# A minibinder for a Streptomyces COQ10 START domain protein

A methionine sits where a loop rich in hydrophobic residues runs into a helical stretch of the target, a coenzyme Q-binding COQ10 START domain-containing protein from Streptomyces. The binder was an 89-residue miniprotein with three helices. All structures and outcomes here are in silico predictions, and none was measured.

Target sequence: MPIITTRQTTGESPGRLWASLLDCASIPSYVPEVAEAEILHQDGDRRTTRWAVLLGPAAEVASAGPRLEWVEEDTIDHKRRRIDFRQTEGPLSHCTGHWQIGTDGPLTTVELHIDFKIGIPLMDAMLGPIAERTLRGFTESALARIGERTTSGQAGIAPRSTT

Starting binder: NLEKLIKKLRKAFLAFVRSDPKAAAKFARIHGHHGFSGSEADLQAALKQGKIDIEVAIDYILKESGSEKEAERFVTLLIILAEDGVANN

Backbone model:
Amino acid sequence: MPIITTRQTTGESPGRLWASLLDCASIPSYVPEVAEAEILHQDGDRRTTRWAVLLGPAAEVASAGPRLEWVEEDTIDHKRRRIDFRQTEGPLSHCTGHWQIGTDGPLTTVELHIDFKIGIPLMDAMLGPIAERTLRGFTESALARIGERTTSGQAGIAPRSTT
Amino acid sequence: NLEKLIKKLRKAFLAFVRSDPKAAAKFARIHGHHGFSGSEADLQAALKQGKIDIEVAIDYILKESGSEKEAERFVTLLIILAEDGVANN
């Protein structure tokens, strides 16, 4: 049962980083690995969101490649600056986790925790470690971009010519 | 439909086997109560000689996924993981 925990630090305030996570529909504008993010509906601190992400080579060229798409249910805790999520539609048989904003001395931290299964017994054993590596790479890249955007404060879109 | 899905799954599974022979060897060993119990090198040799019964592996995946829709989602995941493995070579 793979568990991924990714953490990043930033000089940005906890409140501003929290606002970025709450405005998840804007994430695709500055995280190219996230092709789509949409709030389907929200009732107070419960929301349903749809995501489409690009993994591996497709993420590098931001082109039409295989997309991992899912729908999740989020529970938002504004006091703790935490979002718990659970996949309700998607390719994994089980996917739950949380976003958690905290502090490390003068810096703000953001944590993304994912607990997942593929759901085909022999495939969990065979593919689990590989899926873990792939998802970990995605979460590290995405968190770095979220931290950089809030830290820079500028609409500093670096030229996107090539890597 | 089912024929298109089987072609996609076969292609994805063969690509995965080439990108991660150790994981493929575990899969063949688990199903190799039908005669395969070798090392990674033996698996690569068997693949080159066409001795692995890919139809048995495909039938297992289709059966365990439980529906054509779930098998399609699994094929997509398998393609992504195989392409990531090739890109990292």
């Amino acid at each position: 049962m793979p568990i991924i925990t990714t953490r990043q630090t930033t000089g940005e305030s906890p409140g501003r980083l929290w606002a970025s996570l709450l405005d998840c529909a804007s994430i695709p504008s500055y995280v190219p690995e996230v092709a789509e993010a949409e709030i389907l509906h929200q009732d107070g601190d419960r929301r349903t969101t749809r995501w489409a992400v690009l993994l591996g080579p497709a993420a590098e060229v931001a082109s039409a490649g295989p997309r991992l798409e899912w729908v999740e249910e989020d529970t938002i805790d504004h006091k703790r600056r935490r979002i718990d999520f659970r996949q309700t539609e998607g390719p994994l048989s089980h996917c739950t986790g949380h976003w958690q904003i905290g502090t490390d001395g003068p810096l703000t931290t953001v944590e993304l925790h994912i607990d997942f299964k593929i759901g085909i017994p022999l495939m969990d054993a065979m593919l689990g470690p590989i899926a873990e590596r792939t998802l970990r790479g995605f979460t590290e890249s995405a968190l770095a971009r979220i931290g950089e955007r809030t830290t820079s404060g500028q609409a500093g879109i670096a030229p996107r010519s090539t890597t | 439909n089912l024929e298109k899905l089987i072609k996609k799954l076969r292609k994805a599974f063969l690509a995965f086997v080439r990108s991660d022979p150790k994981a493929a060897a575990k899969f063949a060993r688990i199903h190799g109560h039908h005669g395969f119990s070798g090392s990674e090198a033996d698996l690569q040799a068997a693949l080159k000689q066409g001795k692995i019964d890919i139809e048995v592996a495909i039938d297992y995946i289709l059966k365990e996924s439980g529906s054509e829709k779930e098998a399609e989602r699994f094929v997509t995941l398998l393609i992504i993981l195989a392409e990531d493995g090739v890109a990292n070579n």

## Positions across the three helices

The first variant, F16I in binder helix 1, was expected to make no difference. The starting design could not be placed on the target with confidence, and exchanging an aromatic ring for a branched side chain left the placement uncertain.

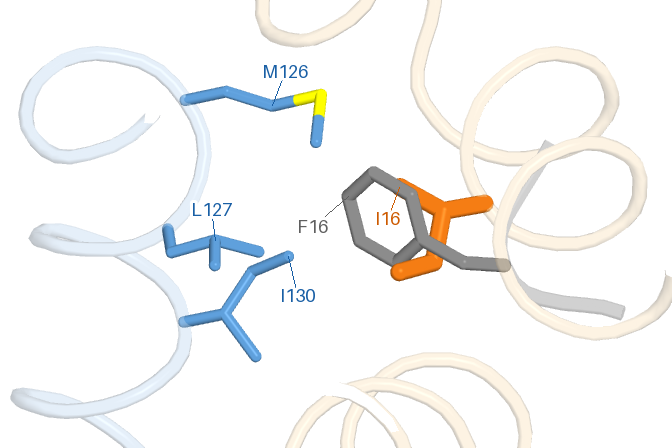
F16I near target Met126, Leu127 and Ile130, with the old side chain gray, the new one orange and target residues blue. Each close-up shows one of several predicted models, with close polar atoms joined by dashes; some don't hold up in repeat predictions, and the text doesn't count them.

E83F, in helix 3, was expected to hurt binding. Neither version docked convincingly, so contacts could not explain the result, and Glu83 stayed.

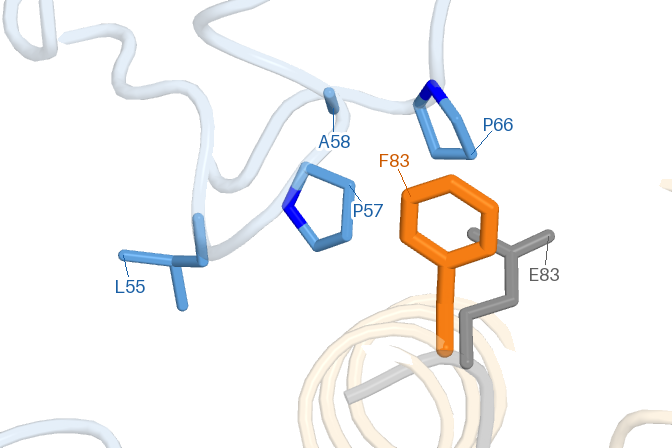
E83F with target Leu55, Pro57, Ala58 and Pro66.

I52E, in helix 2, was expected to help greatly, and it became the working design. The binder now took up a defined position, yet Glu52 made no consistent contact with the target. The effect was probably indirect: a charge in place of a hydrophobic side chain may have favored one fold or docking orientation.

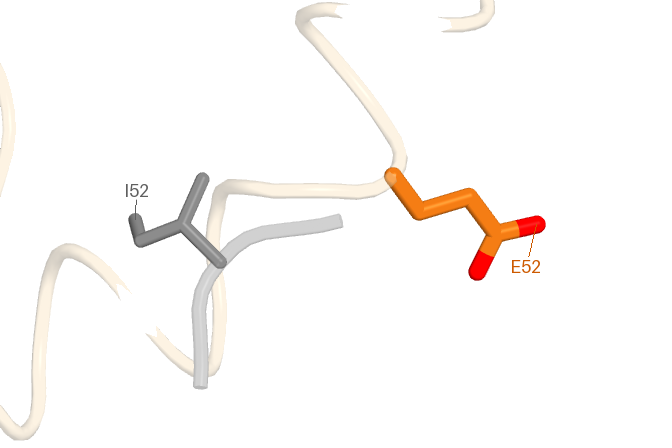
I52E, with the old binder laid onto the new pose and no target residue close enough to draw.

In helix 3, L81E was expected to hurt badly. Leu81 had rested against the target's Leu127, Ile130 and Ala131, and with glutamate there the binder lost its defined placement. Burying a carboxylate among nonpolar groups is costly, which likely explains the loss.

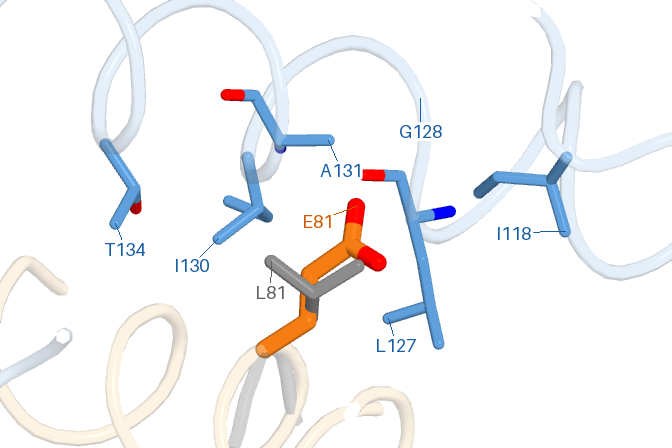
L81E laid onto the earlier design's pose, with target residues including Leu127, Ile130 and Ala131.

## The hydrophobic patch and its rim

Together, F27Y and L78M were expected to leave binding about the same. In helix 1, Tyr27 kept the phenylalanine's contact with target Met126 but not with Leu122. In helix 3, Met78 lay against target Met123 and Leu127, as leucine had, and also reached Ile120, while binder Asp84 picked up target Pro57. The pair seemed to trade similar contacts and was not kept.

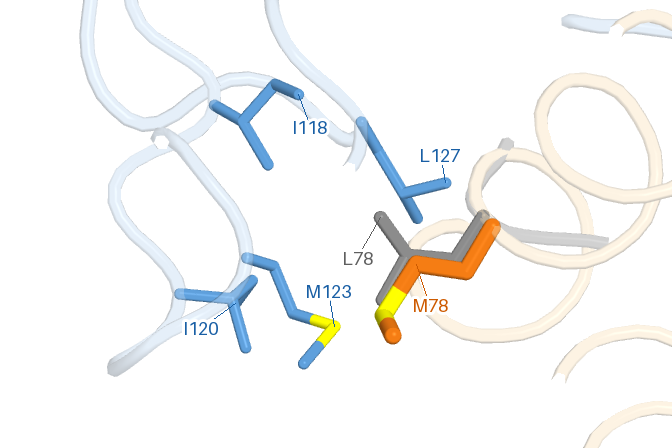
L78M with target Ile118, Ile120, Met123 and Leu127.

I80L was also expected to be neutral. This helix 3 side chain shifted from target Leu55 to Pro66, apparently exchanging one nonpolar contact for another of similar worth.

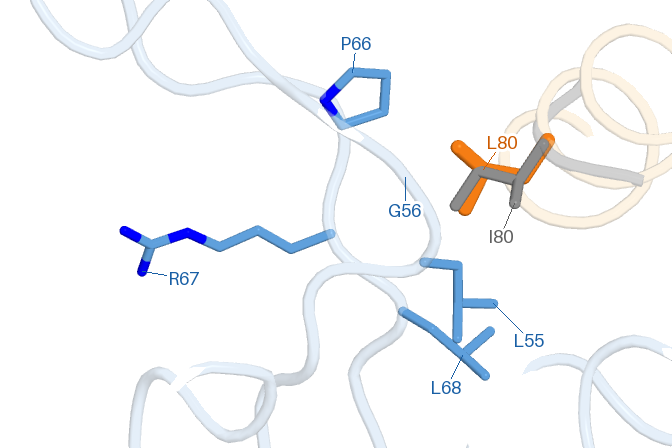
I80L with target residues including Leu55, Pro66 and Leu68.

Little change was expected from R73K. Arg73, in helix 3, had formed salt bridges with the target's Glu69 and Glu89, whereas lysine only grazed Glu69 and Pro91. Those bridges thus appeared dispensable, at least with a positive charge still present. The working design kept arginine.

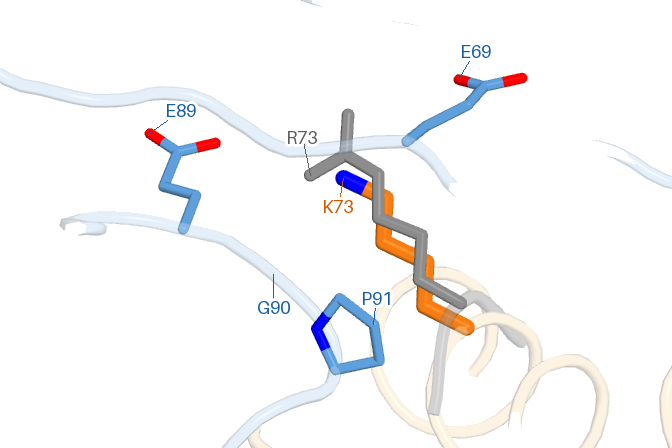
R73K with target Glu69, Glu89, Gly90 and Pro91.

A57I, in helix 2, was expected to hurt severely. Ala57 had fitted against target Met123, and isoleucine touched Leu122 as well. Binder Asp84 gained target Pro57, but binder Phe13 and Leu78 both lost target Leu127, and Lys26 lost a hydrogen bond to the backbone of target Ala125. The bulkier side chain probably wedged the surfaces apart.

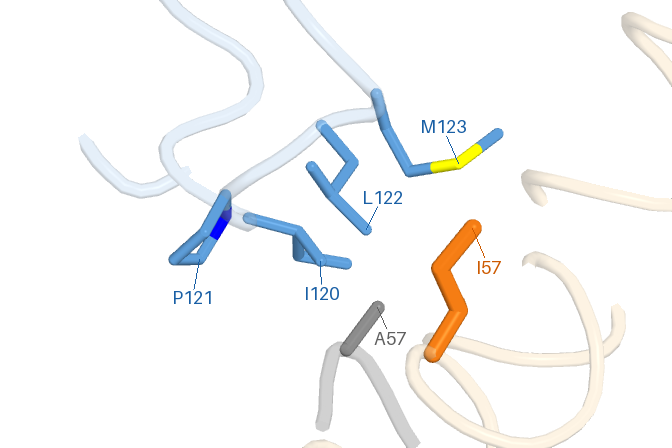
A57I with target Ile120, Pro121, Leu122 and Met123.

The helix 3 pair R73Y and L81W was expected to hurt a great deal. Tyr73 gave up the salt bridges, instead hydrogen bonding to the backbone of target Arg67 and Glu69 and lying against Arg67, Leu68 and Pro91. Trp81 kept the leucine's partners and added target Ile118. Elsewhere, binder Phe13 lost target Leu127, and Asp84 lost its hydrogen bond to target Thr134. The large rings may have displaced the binder, though neither mutation could be blamed alone.

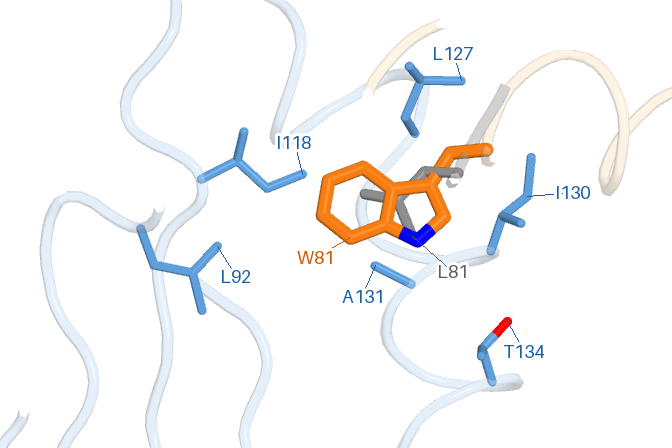
L81W with target residues including Ile118, Leu127, Ile130 and Ala131.

A82W, the next position along, was expected to hurt. Alanine had only brushed target Leu127, while tryptophan spread over Met123, Met126, Leu127 and Ile130. In exchange, binder Phe13 and Phe16 lost Leu127, and Leu78 lost Met123. The ring seemed to take over surface that its neighbors had already covered well.

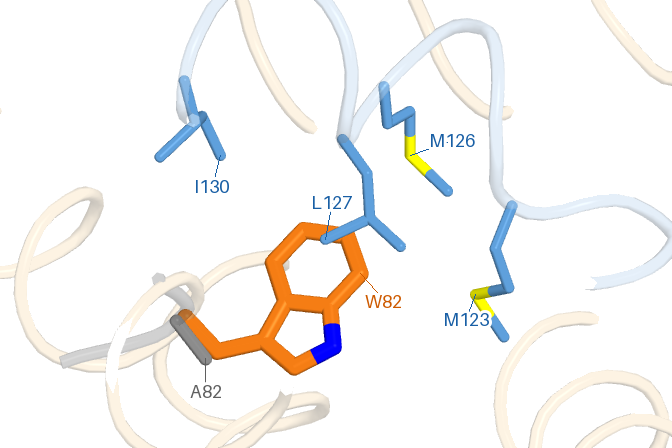
A82W with target Met123, Met126, Leu127 and Ile130.

Trimming helix 2 with I54V was expected to have little effect. Ile54 had been at the very edge of target Leu122, so there was little to lose. Valine made no lasting contact, and binder His31 came against Leu122.

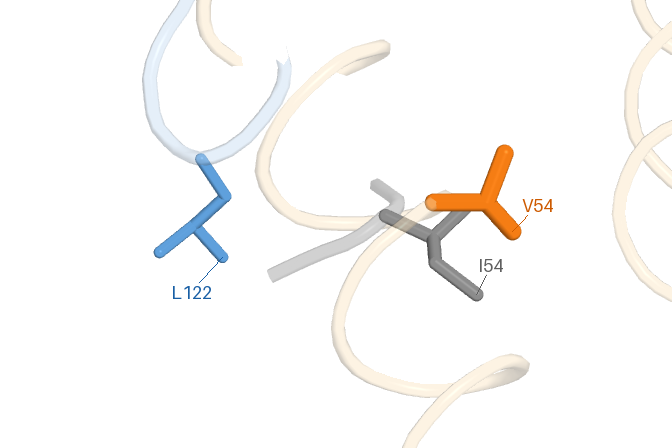
I54V with target Leu122.

T76I, in helix 3, was expected neither to help nor to hurt. Threonine had rested on target Pro66, while isoleucine only skimmed Pro66 and Arg67, so the added hydrophobicity apparently found little to bury itself against.

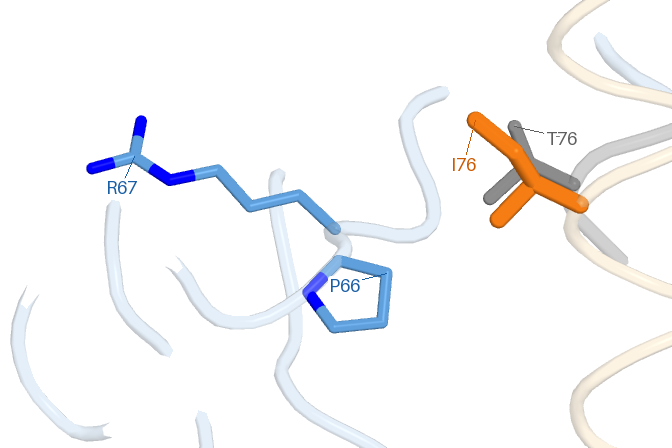
T76I with target Pro66 and Arg67.

For Y60Q, in helix 2, expected binding held level. Glutamine lay against target Ile120 as tyrosine had, suggesting that this contact did not require a ring. Tyr60 stayed in the working design.

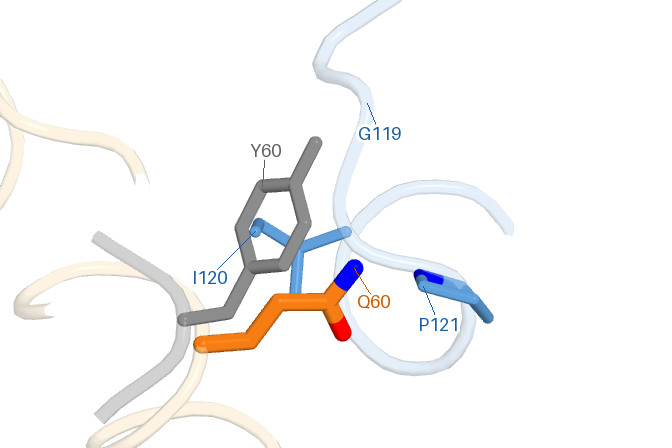
Y60Q with target Gly119, Ile120 and Pro121.

## Helix 3 and the Pro91 loop

F74R was expected to help, and it joined I52E in the working design. Phenylalanine had contacted target Pro91, Ile118 and Ile120, and arginine kept Pro91 and Ile120. Binder Arg73 also settled against target Gly90 and Pro91, and Ile80 reached target Leu68. Arginine can pack with its aliphatic stem while leaving its charge in water, which may have let helix 3 seat better. The new residue formed no salt bridge to the target.

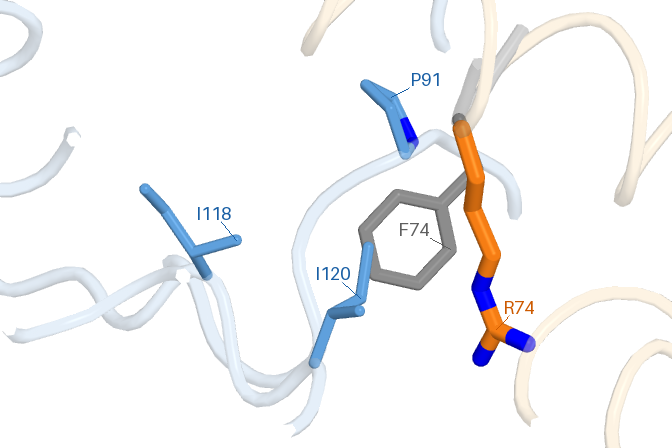
F74R with target Pro91, Ile118 and Ile120.

Combining L77P with I80L was expected to hurt sharply. Leu77 had fitted against target Leu68, Pro91 and Leu92, but proline retained only Pro91. Leu80 kept target Pro66 and lost Leu68. Binder Arg73 lost its bridge to Glu69 and its contact with Pro91, and Lys26 lost its bond to Ala125. Proline disrupts helical hydrogen bonding and was the likelier cause, since I80L alone had been neutral, albeit in an earlier working design.

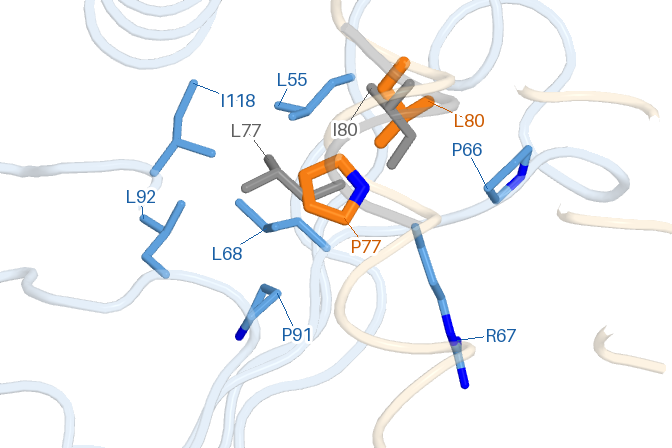
L77P and I80L with target residues including Pro66, Leu68, Pro91 and Leu92.

## Around target Met126 and Gly90

No real shift was expected with D53Y in helix 2. Both side chains lay against target Leu122, so the ring found no new partner, and binder Lys26 lost its hydrogen bond to Ala125. Asp53 was retained.

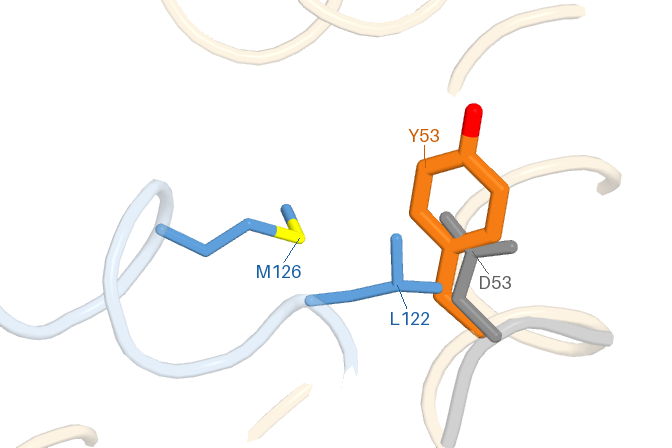
D53Y with target Leu122 and Met126.

P21F and E70D together were expected to help, and both were carried forward. Position 21, in helix 1, made no regular target contact before or after. In helix 3, Glu70 had just reached target Gly90, whereas the shorter aspartate hydrogen bonded to its backbone. The gain came even though binder Lys26 lost target Ala125, Phe27 lost Met126 and Leu77 lost Leu92. The new bond or an altered helix 1 could have been responsible, and neither mutation was tried alone.

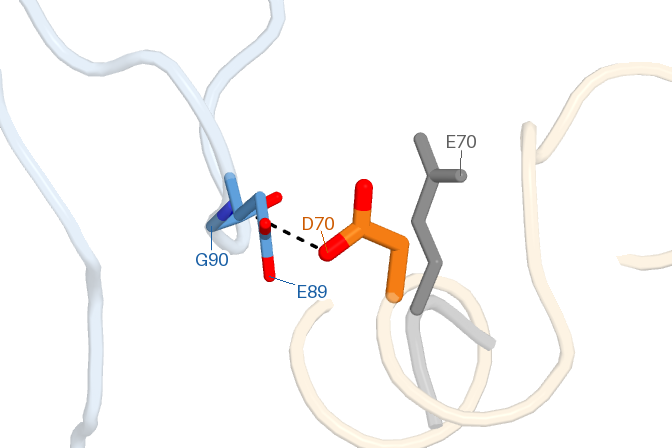
E70D with target Glu89 and Gly90.

F13V, in helix 1, was expected to leave binding roughly unchanged. Phe13 had covered target Met123, Met126 and Leu127, and valine reached only Met126. Binder Phe16 gained a contact with Met126, perhaps compensating, and the mutation was not adopted.

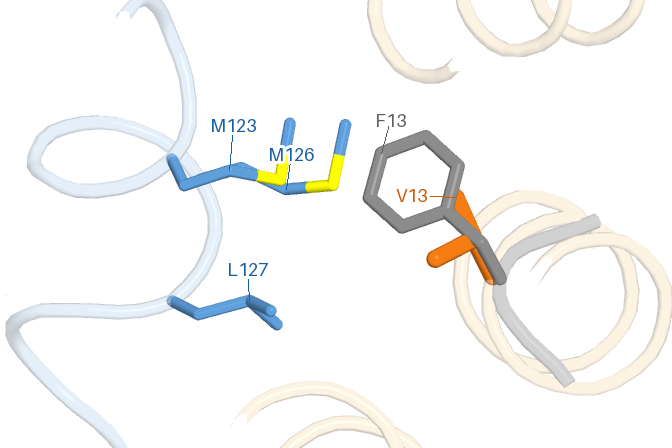
F13V with target Met123, Met126 and Leu127.

## The whole interface

The best design carried P21F, I52E, E70D and F74R. It was predicted to bind far better than the start, with a confidently modelled interface.

Final binder: NLEKLIKKLRKAFLAFVRSDFKAAAKFARIHGHHGFSGSEADLQAALKQGKEDIEVAIDYILKESGSEKDAERRVTLLIILAEDGVANN

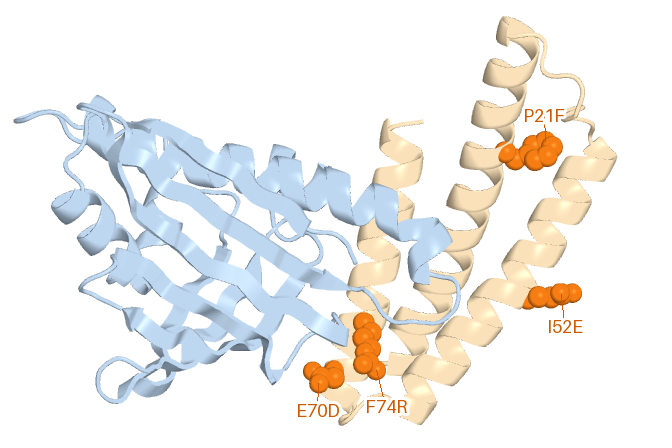
The final complex, with the target pale blue, the binder pale orange and side chains that differ from the start as orange spheres.

## What this target wants

The predictions favored a close hydrophobic fit over the target's Ile120, Met123, Leu127 and Ile130, supplied chiefly by binder Leu78 and Leu81, with Phe13 and Phe16 alongside. They also favored alanine at binder positions 57 and 82, and Leu77 against target Leu68 and Pro91. Binder positions 13, 53, 54, 60, 76 and 80 each tolerated a substitution.

Around the target's Gly90 and Pro91, the favored binder was polar: Arg74 rather than phenylalanine, arginine or lysine at 73, and Asp70, which arrived together with Phe21. At the other end of helix 3, binder Asp84 paired with target Arg133 and Thr134, though it was never mutated. Away from the contact surface, glutamate was strongly preferred to isoleucine at binder position 52.

The predictions argued against a charge at binder position 81, bulk at 57 or 82, the Tyr73 and Trp81 combination, and probably proline within helix 3. Larger side chains that added contacts of their own were disfavored when they cost their neighbors a hold on target Leu127.